The target is the putative damage-inducible protein DinB from Sediminibacterium.

Target sequence: MVWGVENNMKEKEKIAALFEAFYGGDCWIGLNFKQAIEGVNENLAAKSLGEGHNSIWQLVSHLIYWRKTVLIRLVGVLGTPSMSDFYQPAHTDRQAWEEVLAQFRDVQEELVKVIRQFPEEKMDEPSPMKSQTYYQLLTGCLQHDAYHMGQIILLKKML

Starting binder sequence: NIKEEFEELLDELKKKAEKLSNPYIRYAIIAIIKDLIRDYKYMDDEELEDAIKFIKELLELAKKQ

Modelled complex:
Amino acid sequence: MVWGVENNMKEKEKIAALFEAFYGGDCWIGLNFKQAIEGVNENLAAKSLGEGHNSIWQLVSHLIYWRKTVLIRLVGVLGTPSMSDFYQPAHTDRQAWEEVLAQFRDVQEELVKVIRQFPEEKMDEPSPMKSQTYYQLLTGCLQHDAYHMGQIILLKKML
Amino acid sequence: NIKEEFEELLDELKKKAEKLSNPYIRYAIIAIIKDLIRDYKYMDDEELEDAIKFIKELLELAKKQ
């Protein structure tokens, strides 16, 4: 028996901790989002490998888009956020980049707050996307994060 | 005009959301409202119509809380 260890921690708390670790904590994949984006200025963020390739900016917007989509689905509605997916503005100046990073921080914080209040009994229920449960929606978002983190790191090294 | 309708419905949703007792629904709707306030100034009429429909759906969801 290990004193002070909670063996029955709720799934919502475990999932919330994984989202927090991805953003700025001790992330199992060896790097968190804040570390990944460190040193990426607006000029590097807006670069791509060419036609048909997403920039780091577009990938961060894509992560924002899906966090907003998850928030909508968690309340039981099948909808899309008001922003465009993979969005990059025409003017990719420093202020615009700082605003995108602030948007990611904000939606990350909002999502964690919602997850920590999400009913445990609903985790195995179908989400508004009936092919997946709420548990699969949330854990799928974590898998999606890791996938695109890999793309961001590769672009950061290549550009 | 359509922006006035959007603003009236959004204000209604804000007032209703502040009074919701269910914390995960309240937090999520407040986050959605924040996004809509930021983004609606850049929406064309079709996008505003879609946003109005979405707000009405959120209002109906809030009634069930």

Every structure and every change in binding described here is a computational prediction, unconfirmed by measurement.

The first mutant makes the replacements Y24T, Y27Q, A28F and I32M in the binder's second helix. Y24 rests against target Q117, F118 and P119, Y27 against K113 and Q117, A28 against V114, and I32 against I72. For binding, the set is predicted to be highly detrimental. No reliable complex emerges, so I can only suspect the loss of the ring at 24 or crowding at 28.

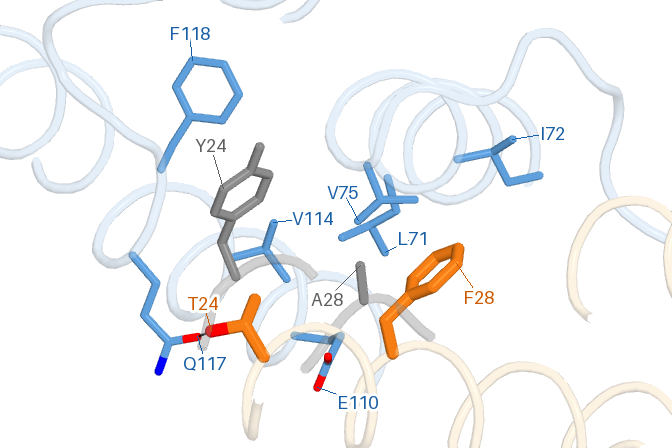
Y24T and A28F near target V114, Q117 and F118, with old side chains gray, new ones orange and target residues blue. Only one of the repeated predictions is pictured each time, with dashes for its possible hydrogen bonds; the text counts only contacts that most of the models share.

Next come I25L, Y27N, I29F and Y42E. Binder I25 touches target V75 and Y27 lies along K113 and Q117, while I29 and Y42 have no lasting partner. The predicted effect on binding is favorable, and this mutant becomes the parent sequence. L25 keeps target V75 and F29 joins it there, N27 hydrogen-bonds to Q117 while still touching K113, and Y24 now reaches V114. E42 remains unengaged. Fuller burial of the valines and the new hydrogen bond may both contribute.

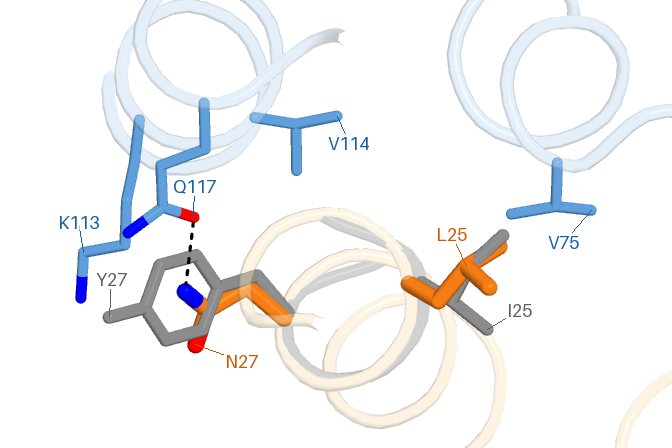
Y27N and I25L with target V75, K113 and Q117.

A31G, K34I, D35E and F54L follow. Binder A31 sits against target E110, K34 grazes D106 and E110, D35 forms a salt bridge with K68, and F54, from the third helix, covers I72 and V77. In the prediction, the change hurts badly. E35 keeps the bridge and adds target V107 and Q103, and I34 meets E110, but G31 makes little contact and L54 loses V77. Thinner packing, and a glycine loosening the helix, could outweigh the gains.

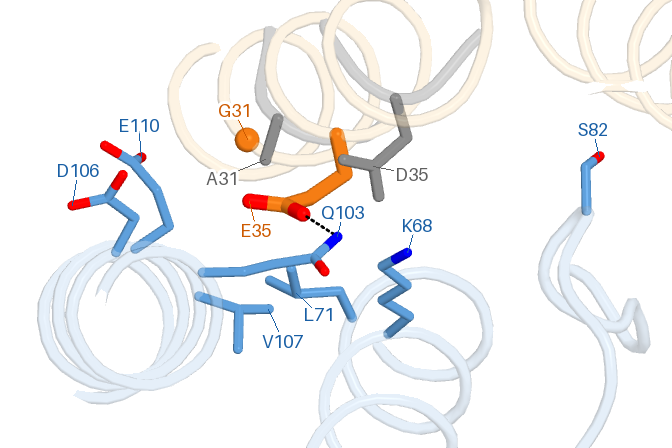
D35E and A31G with target K68, Q103, V107 and E110.

F29M and L58F alter two binder residues near target V75: F29 lies against it, and L58 brushes both it and V77. Predicted affinity comes out far behind the parent sequence. The model cannot place this binder with confidence; perhaps position 58 lacks room for a ring, or 29 misses one.

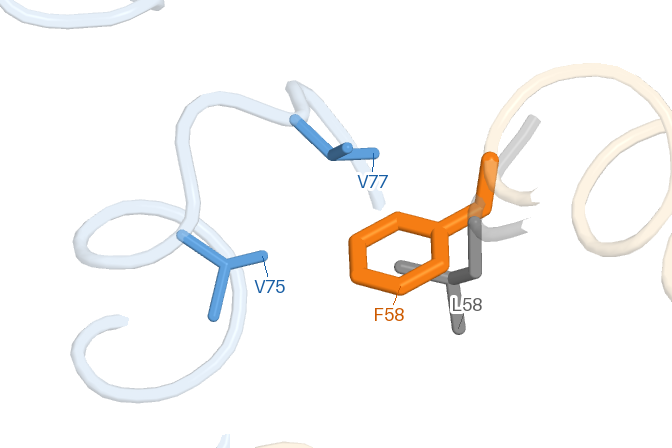
L58F laid onto the earlier pose, beside target V75 and V77.

N22K changes a binder loop residue with no persistent target contact, and L61V shortens one that leans on target V75. Under this pair, predicted binding is better, and both are carried into the parent sequence. K22 still finds no partner, and V61 only skims target V75 and V77, so the contacts do not explain the gain.

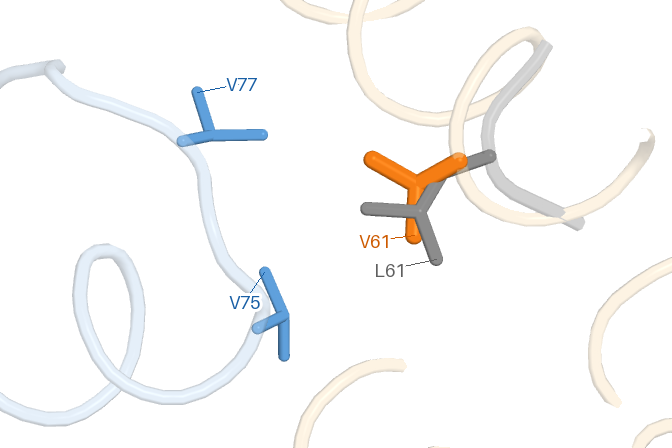
L61V beside target V75 and V77.

The next mutant carries L25M, A28G, D35L and E57S, whose original residues meet target V75, V114, K68 and V77, respectively. The combination is computed to be strongly detrimental. M25 holds its contact, and L35 stays against target K68 without a salt bridge, while G28 and S57 scarcely reach their neighbors. Binder R38 gains bridges to target E99 and D106, which apparently cannot make up for these losses.

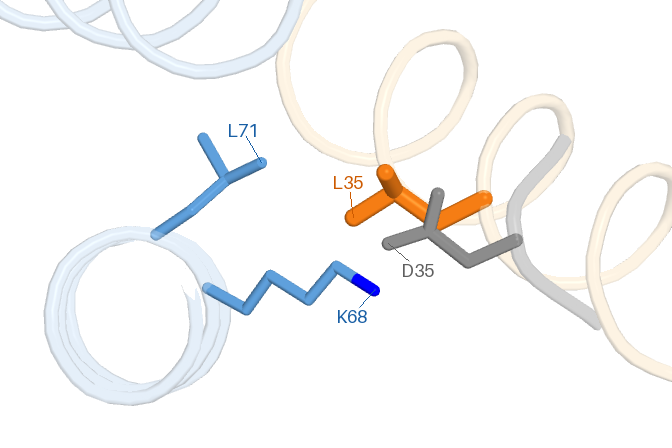
D35L with target K68 and L71.

Now take L25S, K34R, D39G and F54H. Binder L25 contacts target V75, K34 is now salt-bridged to E110, D39 hydrogen-bonds to S82, and F54 spans I72 and V77. The modelled effect on binding is unfavorable. R34 preserves the bridge, but S25 and G39 nearly lose their partners, and H54 keeps only target I72. Polar side chains probably make a poor cover for this hydrophobic patch.

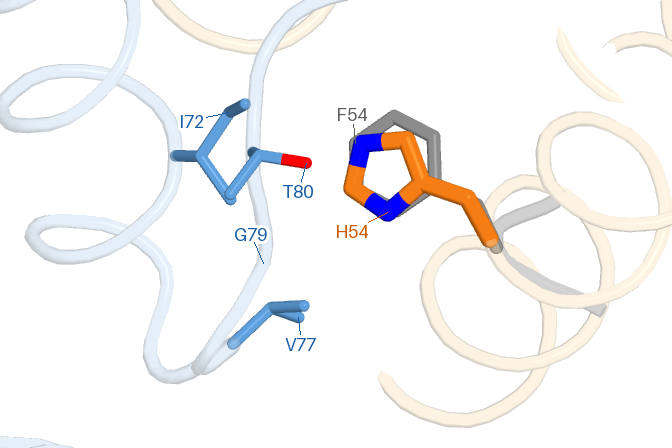
F54H with target I72 and V77.

D35F replaces the binder aspartate paired with target K68, and E46K changes a residue without steady contacts. Together they seem to do nothing to predicted binding, and neither is kept. F35 lies against target K68 and I72, while binder A31 and I32 pick up L71. Added nonpolar contact may offset the missing salt bridge.

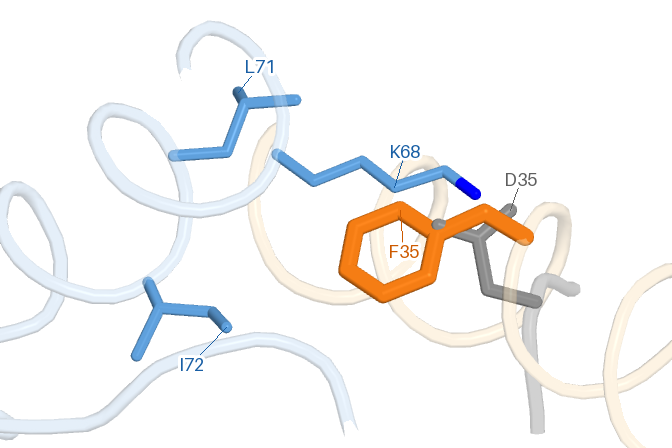
D35F with target K68, L71 and I72.

In M43F with E47Q, the binder's loop methionine just reaches target S82 and the glutamate has no regular partner. Computed affinity comes out about even, so the parent sequence stands. F43 settles against target S82, but a ring on a small polar residue presumably buys little.

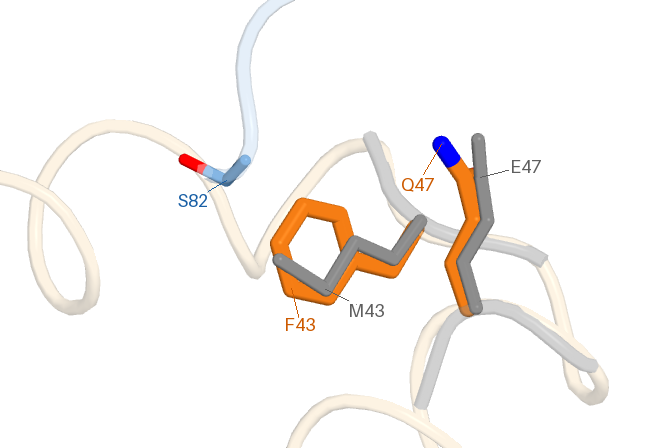
M43F and E47Q with target S82.

Y24W, A28V, K34E and R38Q come next. Binder Y24 touches target V114, Q117, F118 and P119, A28 touches V114, K34 bridges to E110, and R38 sits near the like-charged K68. Under these replacements, binding is predicted to be worse. W24 adds target L74 and V28 adds L71 and V75, yet binder P23 and N27 lose their contacts, and neither E34 nor Q38 engages. The extra bulk may lift that end of the helix, while E34 brings an acid toward an acidic surface.

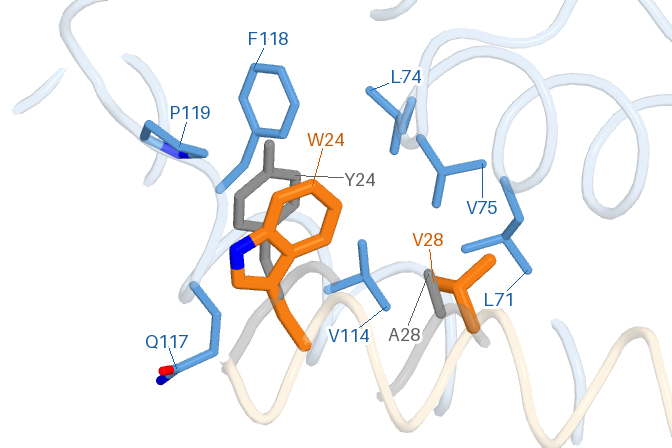
Y24W and A28V with target L71, L74, V75, V114 and Q117.

I32V and K34A trim the binder side chains that meet target I72 and E110. The pair is predicted to be detrimental to binding. V32 hardly reaches the isoleucine and A34 cannot form the salt bridge. Either loss could be responsible, since little else changes.

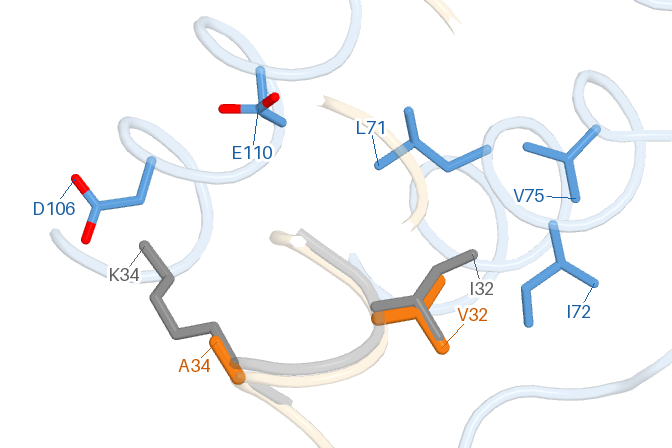
I32V and K34A with target I72, D106 and E110.

Another mutant combines A28E, A31M, K34M and L58M. Binder A28 faces target V114, A31 and K34 meet E110, and L58 lightly touches V75 and V77. The predicted effect is very unfavorable. With no trustworthy docking, the cause is uncertain, though a glutamate at 28 would put a charge among hydrophobic residues.

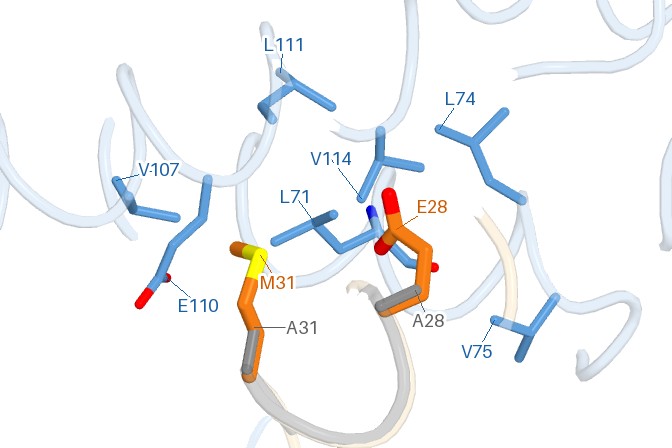
A28E and A31M laid onto the earlier pose, near target L71, E110 and V114.

Y24R, A28G, K34H and R38V act along the binder's second helix, where Y24 covers target V114 and Q117 through P119, A28 shares V114, K34 pairs with E110, and R38 lies near K68. The change seems to hurt predicted binding severely. R24 gains a backbone hydrogen bond with target Q117 but lets go of V114, which G28 only brushes, and H34 and V38 find no partners. Uncovering the valine and losing the bridge are both plausible costs.

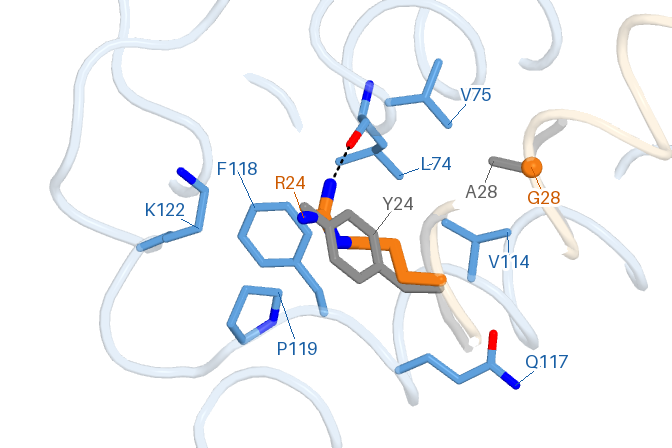
Y24R and A28G with target V114, Q117, F118 and P119.

Y24R is then paired with D35E, changing the binder's ring over target V114 and F118 and its acid beside K68. Modelled affinity falls far behind the parent sequence. R24 retains only target Q117 and P119, while E35 keeps its bridge but approaches the like-charged E110. Arginine looks a poor substitute for the ring, although that repulsion may share the blame.

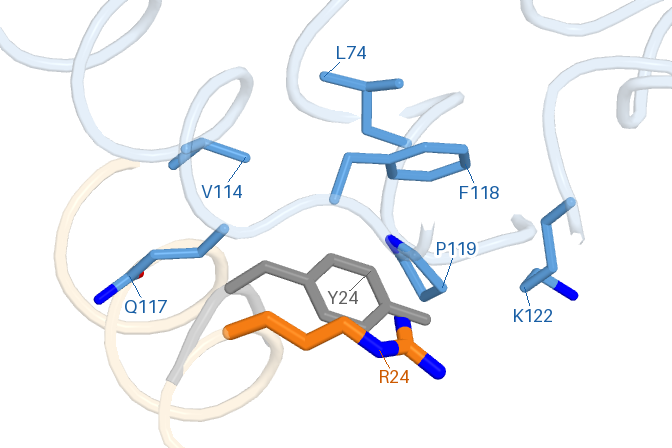
Y24R with target V114, Q117, F118 and P119.

With Y24E, A28L, E57V and L58Y, the first two original residues share target V114, E57 lies against V77, and L58 skims V75 and V77. Predicted binding is much worse. No dependable arrangement is found; charge at 24 and bulk at 28 or 58 are all candidates.

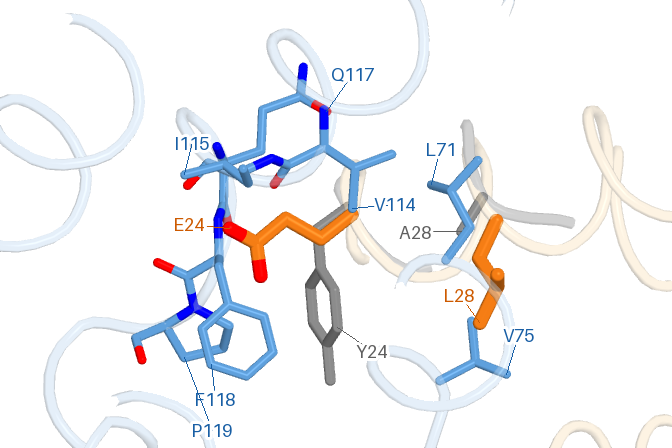
Y24E and A28L laid onto the earlier pose, near target V75, V114 and F118.

D35H and R38H replace the binder's acid and base flanking target K68. For binding, the pair is computed to be roughly neutral, and it is not retained. H35 stays against target K68 and hydrogen-bonds to E110, and H38 grazes Q103. Binder D39 takes over the bridge to K68, and K34 gains one to D106, so this polar region appears able to trade partners.

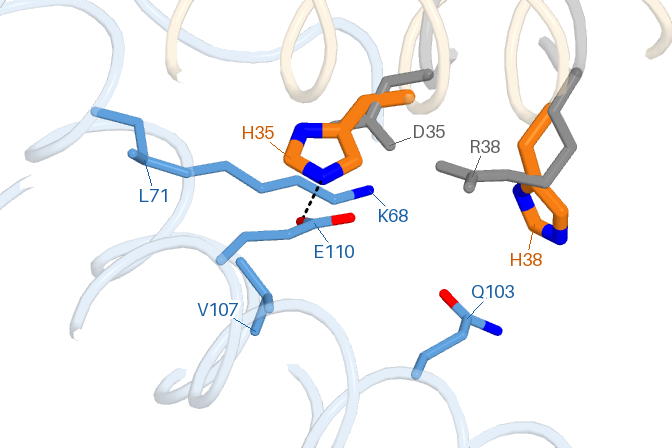
D35H and R38H with target K68, Q103 and E110.

Y24F, F29Y, K34R and L58F change the binder's two rings over target V114 and V75, its lysine paired with E110, and its leucine at the edge of V75 and V77. The expected effect on binding is strongly unfavorable. The first three keep their partners, while F58 reaches target I72, V75 and V77, and binder F54 loses V77. Crowding by F58 would fit the earlier L58F mutant, but removing a hydroxyl at 24 or adding one at 29 could also matter.

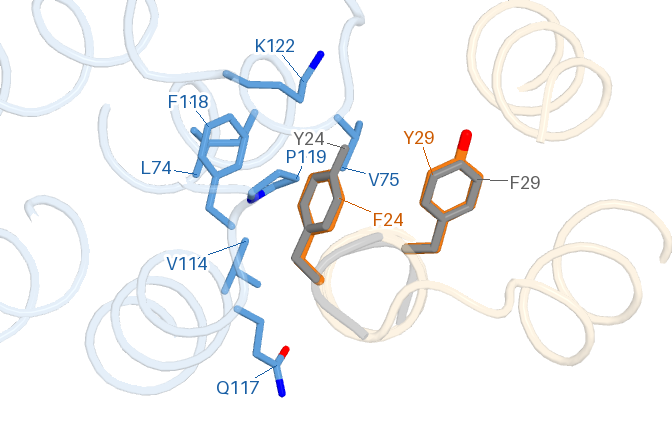
Y24F and F29Y with target V75, V114, Q117 and F118.

Y24I and E57F replace the binder tyrosine over target V114 and Q117 through P119, and the glutamate against V77. The change appears to hurt greatly in the prediction. The complex is too uncertain to read, though a branched isoleucine may be unable to cover what the flat ring does.

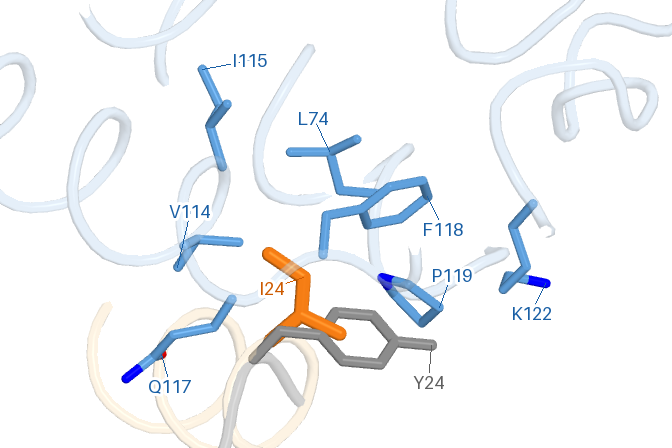
Y24I laid onto the earlier pose, near target V114, Q117, F118 and P119.

A31S and E57M alter the binder residues resting on target E110 and V77. Predicted affinity comes out about level with the parent sequence, which is retained. S31 adds a hydrogen bond to the glutamate, perhaps worth little in competition with water, and M57 keeps the valine contact.

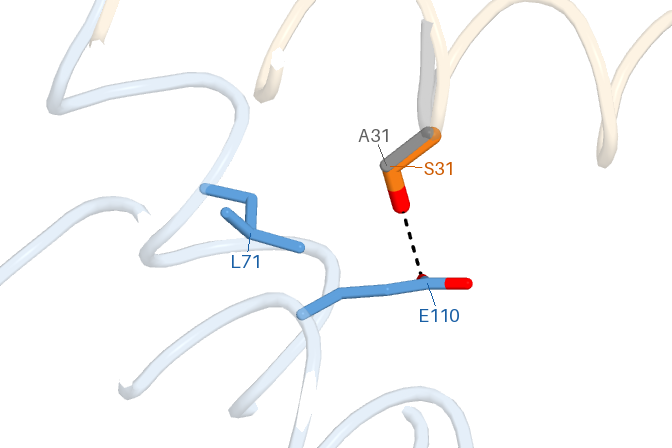
A31S with target L71 and E110.

The best design overall carries N22K, I25L, Y27N, I29F, Y42E and L61V. It is predicted to bind far better than the start, with a confidently modelled interface.

Final binder sequence: NIKEEFEELLDELKKKAEKLSKPYLRNAFIAIIKDLIRDYKEMDDEELEDAIKFIKELLEVAKKQ

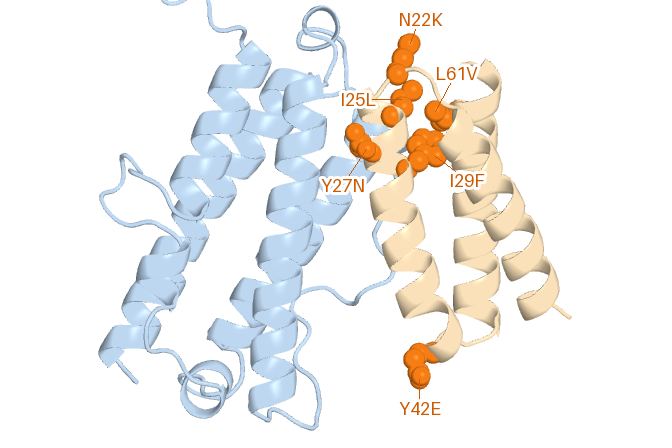
The final complex, with the target pale blue, the binder pale orange and side chains that differ from the start as orange spheres.

The predictions favor a binder helix that covers the target's hydrophobic I72, V75 and V114, with polar partners alongside. That means tyrosine at binder position 24, over target V114 and Q117 through P119, and alanine at 28, with no more and no less bulk. Nonpolar L25 and F29 cover target V75, I32 meets I72, and F54 spans I72 and V77. On the polar side, the favored design has N27 hydrogen-bonded to target Q117, a small residue at 31, and a positive side chain at 34 for E110. Binder positions 35, 38, 43 and 57 tolerate some substitutions without predicted gain.

The changes to avoid are replacing binder Y24, A28 or L58, putting glycine in the contact helix, and making the hydrophobic contacts smaller or polar at 25, 32 or 54. Every mutant with such a change is predicted to bind worse, although each carries several replacements, so no single one is shown to be the cause.